The target is a surface-adhesin protein E-like domain-containing protein from an unclassified Polaromonas: MKTLIMLCCLWCHTLAHAGTDWFNIMGDAADESVNTIEVDPTPVSITGDTRIMRVRVSRSQDRANWDGVIYRSYVSEVLFECPQGVARFLSIDYYRVPGWKGEPYLRREYSQTEPRMMQFRDVEPNPHQRIIRAACQTSNIINN

The starting design is a 63-residue minibinder: EMTKKEELIRLIYEAMYEFEQIMEELREFERENGGSSDAIEILKEILEFYTHILMHVYVHLMR

In silico complex, binder last:
């Protein structure tokens, strides 16, 4: 009931924030058996020709990332350099469960001097350029 | 329009991306086949070295 939701609105701010606020690149956030990649269209920050945006991934099974971390899903902050059409991870919050449920159990941060380029394994077609175009089109800076 | 510097940065980015993908495929192959060979280890070392060089050039060009 929508009136009962008014009584619980403080903890159920809206169901729209959980699934409909993210731009879907592939998969389905409600289906834990598939690989899902989504982008938060609300930037964390915008600085000149760059922006930081969140990208989240849920995997159909446990995976090990390049740093040896075992995960089922993660939420990342990604720095997009729009004039160059490139993107690198700033941080990754890893979850042991699919769908970003609960609290992350491990966090990794990456520096400008030892960058980790944004990449996605075992994904066809590879979405990294699609994500870059989408991220760079959601700002006042358009690179096609 | 994209400058020559910007285009070079993008090409370096894509090269690093591809090298990381190859290294990951090699690790998966080793895991599935229960081991490695001298050739695979040498290839991984070469890819790691080139990726490191590309990373330094990328950092230089971005500053």
């Amino acid at each position: 009931m929508k009136t009962l939701i008014m009584l619980c609105c403080l903890w159920c701010h809206t169901l729209a924030h959980a699934g409909t606020d993210w731009f879907n690149i592939m998969g389905d956030a409600a289906d834990e058996s598939v690989n899902t990649i989504e982008v938060d269209p609300t930037p964390v920050s915008i600085t000149g020709d760059t922006r930081i945006m969140r990208v989240r991934v849920s995997r159909s099974q446990d995976r090990a990332n390049w740093d040896g971390v075992i995960y089922r899903s993660y939420v990342s902050e990604v720095l997009f350099e729009c004039p160059q059409g490139v993107a690198r991870f700033l941080s990754i919050d890893y979850y042991r469960v699919p769908g970003w449920k609960g609290e992350p159990y491990l966090r990794r941060e990456y520096s400008q001097t030892e960058p980790r380029m944004m990449q996605f394994r075992d994904v066809e077609p590879n979405p990294h350029q699609r994500i870059i175009r989408a991220a760079c089109q959601t700002s006042n800076i358009i690179n096609n | 329009e994209m400058t020559k510097k910007e285009e070079l940065i993008r090409l370096i980015y894509e090269a690093m991306y591809e090298f990381e993908q190859i290294m990951e495929e090699l690790r998966e192959f080793e895991r599935e086949n229960g081991g490695s060979s001298d050739a695979i280890e040498i290839l991984k070392e070469i890819l790691e070295f080139y990726t490191h060089i590309l990373m330094h050039v990328y950092v230089h060009l971005m500053r």

The binder lays two helices against the target's Thr113 to Asp122 loop, also reaching target residues around Gln84 and His128. All structures and binding outcomes here are computed predictions, not laboratory measurements. Each variant is compared with the parent sequence, meaning the best design so far. Residues belong to the binder unless marked as the target's.

## Variant 1: Three glutamates

What does Glu14His + Glu20Gln + Glu24Lys do on the first helix?

Result: The combination is predicted to be damaging and is dropped. Glu14 originally hydrogen-bonds to target His128 and Gln129, while Glu20 and Glu24 form salt bridges with target Arg116 and Arg121. The variant cannot be placed reliably, though a lysine facing an arginine suggests repulsion.

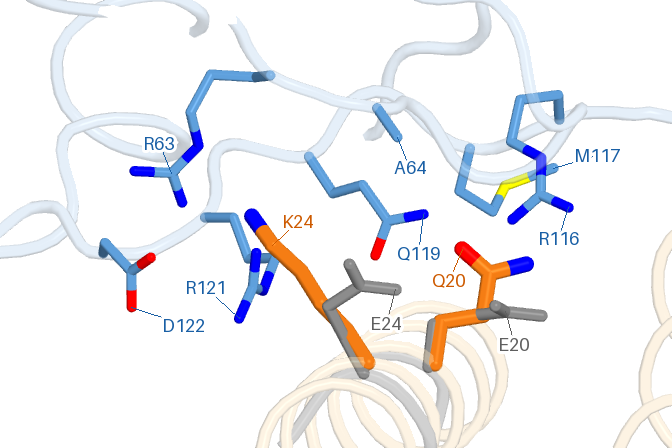
Glu20Gln + Glu24Lys overlaid on the parent's pose near target Arg116 and Arg121, with old side chains gray, new ones orange and target residues blue. Throughout, dashed lines are the polar contacts of just the one model drawn; the text counts only contacts that most of the models share.

## Variant 2: Two tyrosines and the tail

How does Tyr13Leu + Tyr17Ala + Arg63His fare?

Result: These swaps are predicted to be damaging, so the parent sequence stays. Tyr13 and Tyr17 lie against target residues including Val86 and Met118, respectively, and both bond to the target's backbone. Smaller side chains may leave that surface uncovered, but no dependable pose emerges. Arg63 has no stable contact to lose.

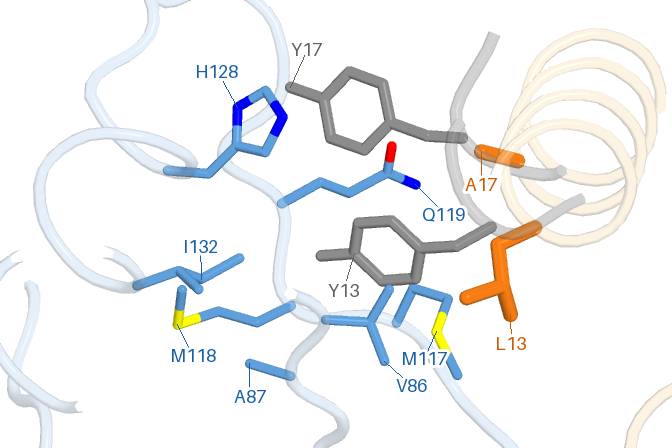
Tyr13Leu + Tyr17Ala beside target Val86, Met117, Met118 and His128.

## Variant 3: A glutamine on each helix

What comes of Glu20Gln + Met55Gln?

Result: The pair is predicted to be strongly advantageous and is carried forward. Gln20 trades the salt bridge with target Arg116 for hydrogen bonds to target Gln119 and the backbone of target Met117. On the second helix, Gln55 keeps methionine's packing and adds a bond to the backbone of target Pro115.

Amides can both donate and accept hydrogen bonds, which may suit this loop's exposed backbone, though neither swap can be credited alone. Met23 and Glu24 also gain contact with target Trp66.

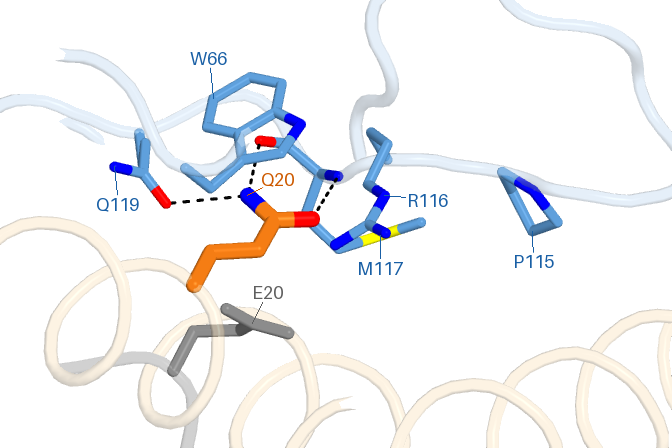
Glu20Gln among target Trp66, Arg116, Met117 and Gln119.

## Variant 4: Polar exchanges

What is the effect of Gln21Ser + Arg27His + Glu41Gln?

Result: Predicted to be advantageous, the trio joins the parent sequence. Ser21 replaces a bond to the backbone of target Phe120 with one to target Gln119. His27 preserves arginine's contacts around target Trp66 and adds a bond to the backbone of target Gly68. Shorter side chains may fit these loops better. Position 41 stays off the interface.

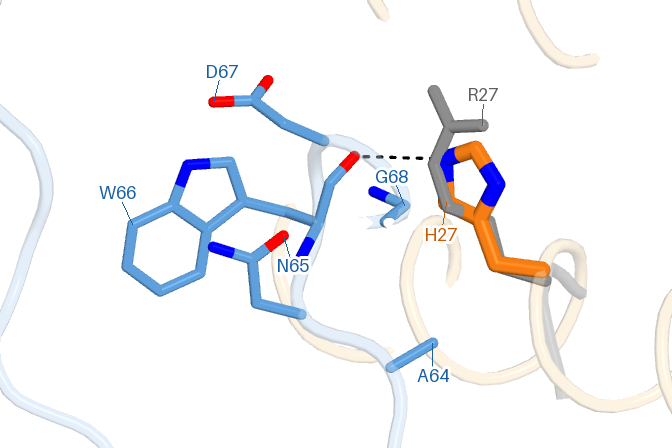
Arg27His alongside target Trp66, Asp67 and Gly68.

## Variant 5: A larger ring

How does the interface take Tyr17Trp + Met62Asn?

Result: This variant is predicted to be severely damaging and is discarded. Trp17 loses tyrosine's bonds to target Phe120 and Asn126, bonding instead to target Met118 and Gln119. Asn62 exchanges packing against target Glu81 and Gln84 for a hydrogen bond to the latter. Either the bulkier ring or the lost packing could be responsible.

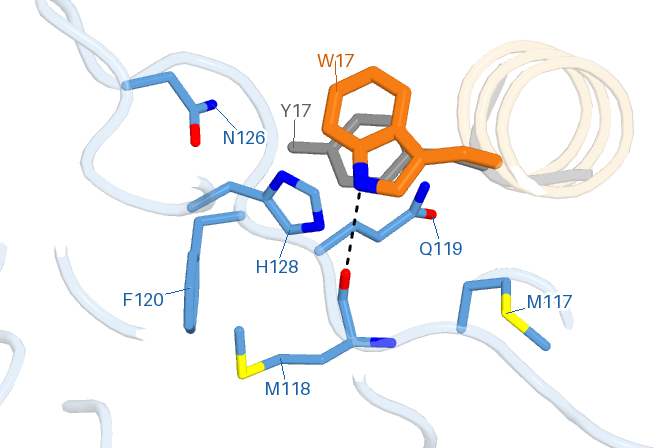
Tyr17Trp near target Met118, Phe120 and Asn126.

## Variant 6: Early in the first helix

What happens with Glu6Trp + Glu14Ser?

Result: The swaps are predicted to be tolerated, with no clear change, and are not kept. Trp6 rests on target Pro83 and Gln84, where glutamate only grazes the proline. Ser14 loses the bond to target Gln129, and Tyr17 loses its bonds to target Phe120 and Asn126. Gains and losses may cancel.

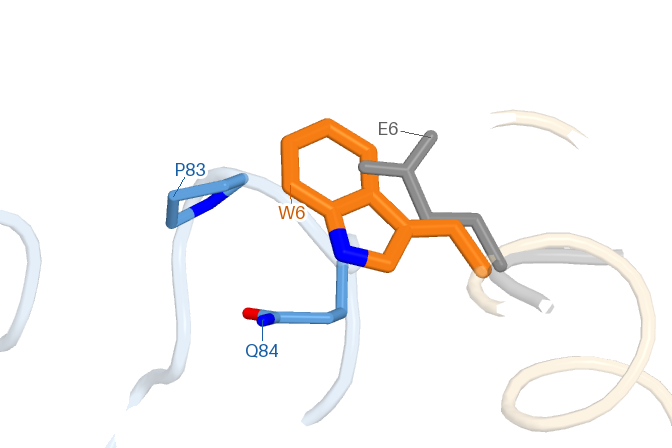
Glu6Trp beside target Pro83 and Gln84.

## Variant 7: Removing polar groups

Where does Tyr17Phe + Glu24Leu lead?

Result: The change is predicted to be highly damaging, and the parent sequence stands. Phe17 still packs but, lacking a hydroxyl, no longer bonds to target Phe120 and Asn126. Leu24 gives up contact with target Asn65 and a bond to target Gln119. Variant 6 loses the same Tyr17 bonds at no net cost, which casts suspicion on position 24.

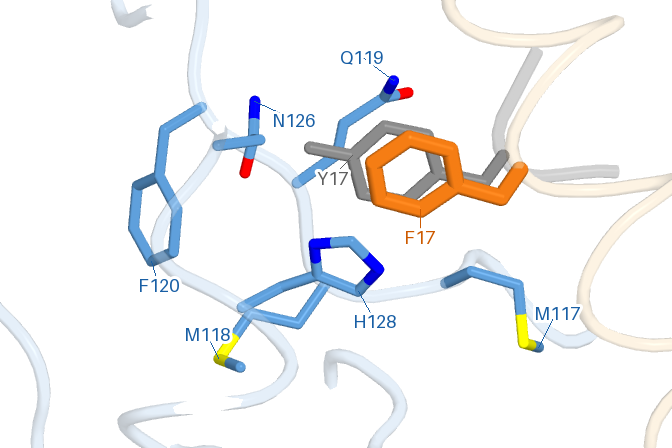
Tyr17Phe with target Gln119, Phe120, Asn126 and His128.

## Variant 8: Branched side chains

What does Met23Ile + Glu25Leu + Glu28Ile bring?

Result: The set is predicted to be very damaging and is left behind. Ile23 still touches target Trp66, but Leu25 loses the salt bridge to target Arg121. Ile28 loses both a bridge to target Arg63 and a bond to the backbone of target Ala64. These arginines probably favor acidic partners over hydrocarbons.

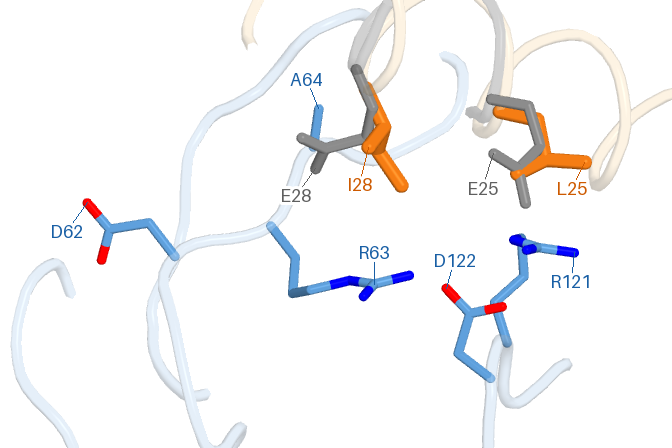
Glu25Leu + Glu28Ile near target Arg63, Ala64 and Arg121.

## Variant 9: Threonine and two leucines

How does Tyr17Thr + Met23Leu + Val59Leu compare?

Result: It is predicted to be tolerated, about level with the parent sequence, which stays. Thr17 loses tyrosine's hydrogen bonds but sits against target Met117 and Gln119, suggesting that the ring is dispensable. Leu23 maintains contact with target Trp66, as Leu59 does with target Thr113 and Pro115.

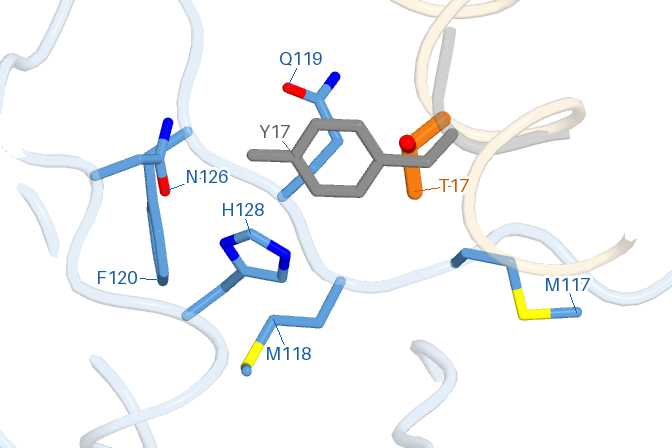
Tyr17Thr beside target Met117, Gln119 and Asn126.

## Variant 10: Redistributing charge

What follows from Arg10Ala + Glu14Asp + Gln55Arg?

Result: Together they are predicted to be damaging and are not adopted. Ala10 and Asp14 lose bonds to target Gln84 and Gln129, respectively. Arg55 retains the bond to target Pro115 and pairs with target Glu114, but also approaches the positive target Arg116. Lost bonds and repulsion may outweigh the new salt bridge.

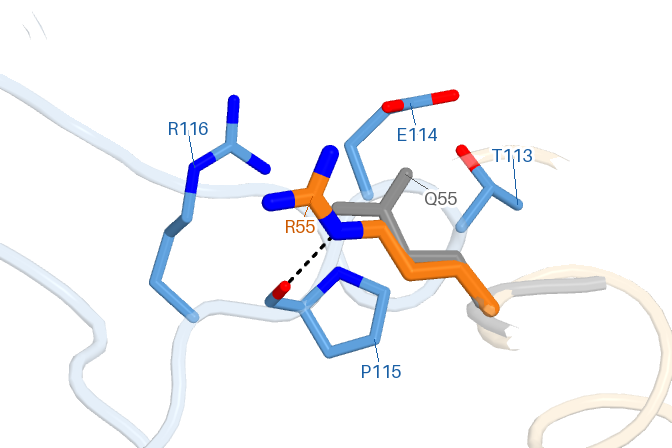
Gln55Arg next to target Glu114, Pro115 and Arg116.

## Variant 11: Late in the first helix

Does Glu28Asp + Arg31Met shift anything?

Result: The pair is predicted to be tolerated, making little difference, and is set aside. Asp28 preserves the salt bridge with target Arg63 and adds one with target Arg121, so charge may matter more than length here. Met31 lets go of target Asp62 while still touching target Ile70.

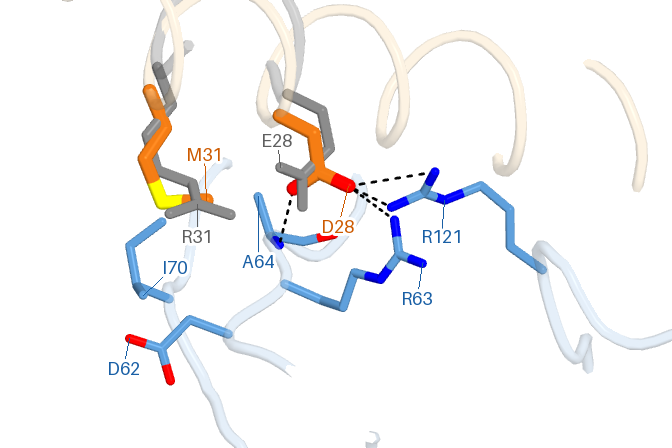
Glu28Asp + Arg31Met among target Asp62, Arg63, Ile70 and Arg121.

## Variant 12: Close chemical relatives

What about Tyr13Phe + Glu24Asp + Glu25Asn?

Result: These swaps are predicted to be severely damaging, and none is kept. Phe13 shifts contact from target Ala87 to target Gln84. Asp24 bonds to target Trp66 but no longer reaches target Gln119 or Arg121, while Asn25 has a hydrogen bond to that arginine in place of a salt bridge. Reduced reach and charge are plausible causes, though the missing hydroxyl could contribute.

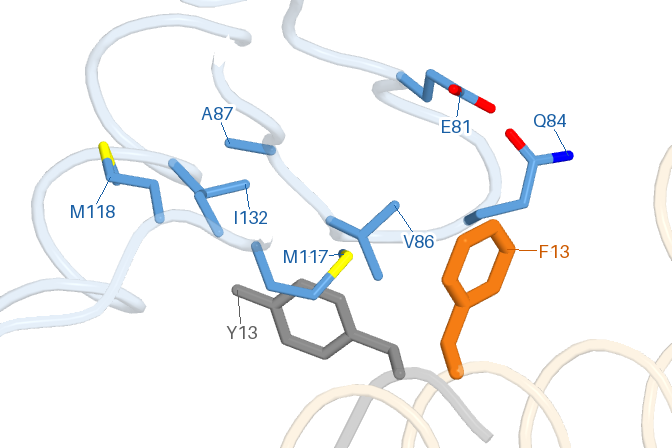
Tyr13Phe with target Gln84, Val86, Ala87 and Met117.

## Variant 13: Trading polarity

How does Glu6Leu + Met16Gln turn out?

Result: The variant is predicted to be tolerated but roughly neutral, leaving the parent sequence in place. Leu6 picks up contact with target Gln84, and Gln16 leans on target Met117 as methionine does. Neither position appears very selective.

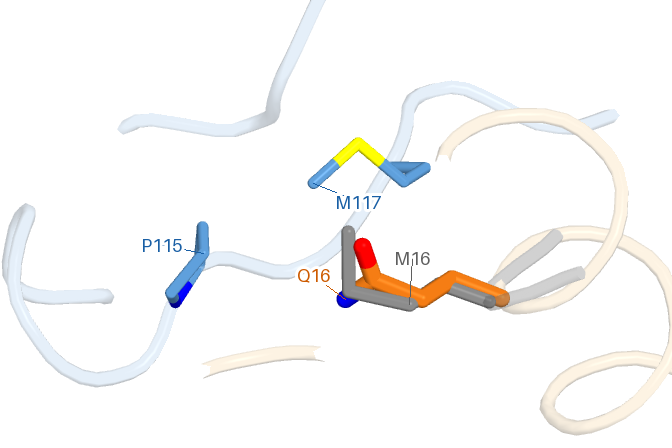
Met16Gln near target Pro115 and Met117.

## Variant 14: Toward the helix ends

What does Arg31Ala + His60Glu do?

Result: This pair is predicted to be advantageous and is carried forward. Ala31 abandons arginine's contacts with target Asp62 and Ile70, and position 60 has no lasting contact before or after. Elsewhere, Glu24 gains contact with target Ala64 and a bond to the backbone of target Trp66. The swapped residues' contacts do not explain the gain, though a more negative binder may suit the target's arginines.

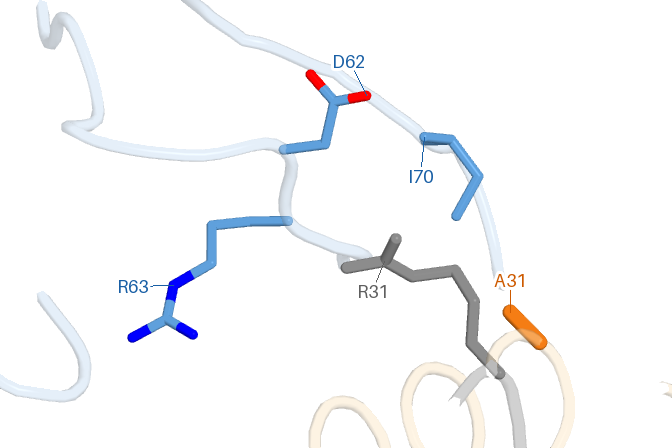
Arg31Ala beside target Asp62, Arg63 and Ile70.

## Variant 15: Like for like

Does Glu6Asp + Met23Leu alter the picture?

Result: Predicted to be tolerated, with no real change, the swaps are not retained. Asp6, like glutamate, only brushes the target near its Pro83. Leu23 takes over methionine's packing on target Trp66, suggesting that either hydrophobic residue serves.

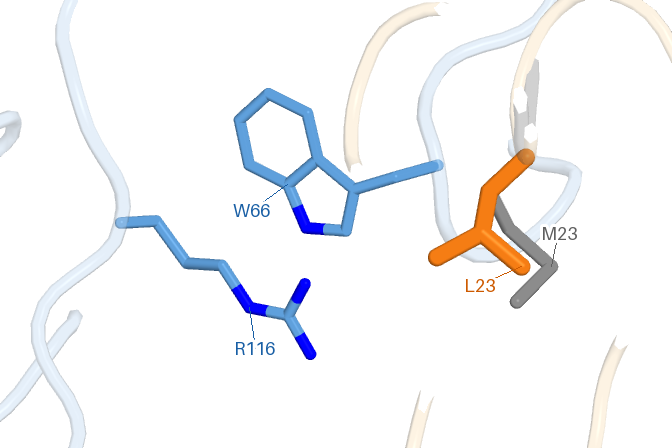
Met23Leu with target Trp66 and Arg116.

## Variant 16: The connecting loop

What is the outcome of Glu6Asp + Gly35Arg?

Result: The combination is predicted to be tolerated, essentially a tie, so the parent sequence remains. Asp6 skims target Pro83 and Gln84, and Arg35, like the glycine between the helices, finds no stable partner on the target.

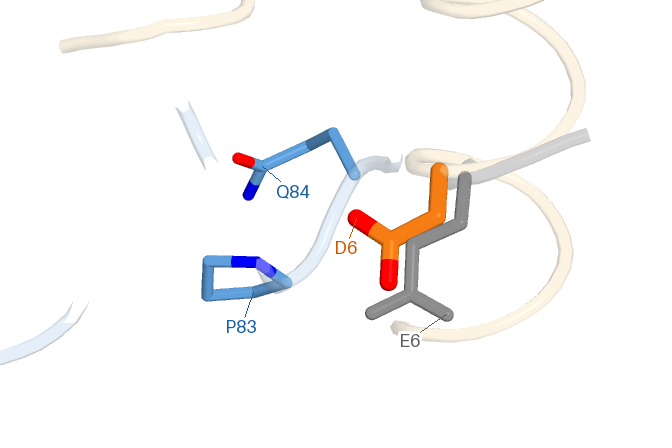
Glu6Asp near target Pro83 and Gln84.

## What the target favors

The best design carries Glu20Gln + Gln21Ser + Arg27His + Arg31Ala + Glu41Gln + Met55Gln + His60Glu and is predicted to be far better than the start: EMTKKEELIRLIYEAMYEFQSIMEELHEFEAENGGSSDAIQILKEILEFYTHILQHVYVELMR

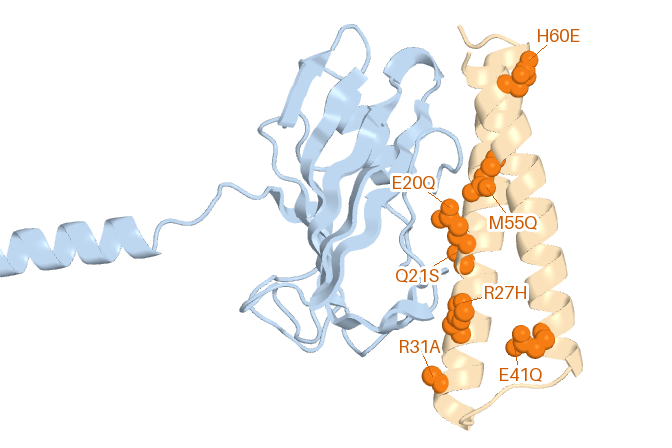
The final complex, with the target pale blue, the binder pale orange and side chains that differ from the start as orange spheres.

The predictions favor side chains that hydrogen-bond to the backbone of the target's loops: glutamine at binder positions 20 and 55 and histidine at 27, accompanied by a small serine at 21. They also favor acids facing target Arg63 and Arg121, namely glutamate at 24 and 25 and either acid at 28. Tyr13, Tyr58, Met62 and methionine or leucine at 23 supply packing, while Arg10 and Glu14 add hydrogen bonds. Positions 6, 16 and 35 look permissive, and 17 accepts tyrosine or threonine.

The predictions argue against shortening or neutralizing Glu24 and Glu25, making position 28 hydrophobic, replacing Tyr13, or putting arginine at 55. Phenylalanine or tryptophan at 17 and asparagine at 62 also warrant caution. Because the swaps come in groups, each preference is an inference, but together they point to a binder that bonds to exposed backbone and meets the target's arginines with negative charge.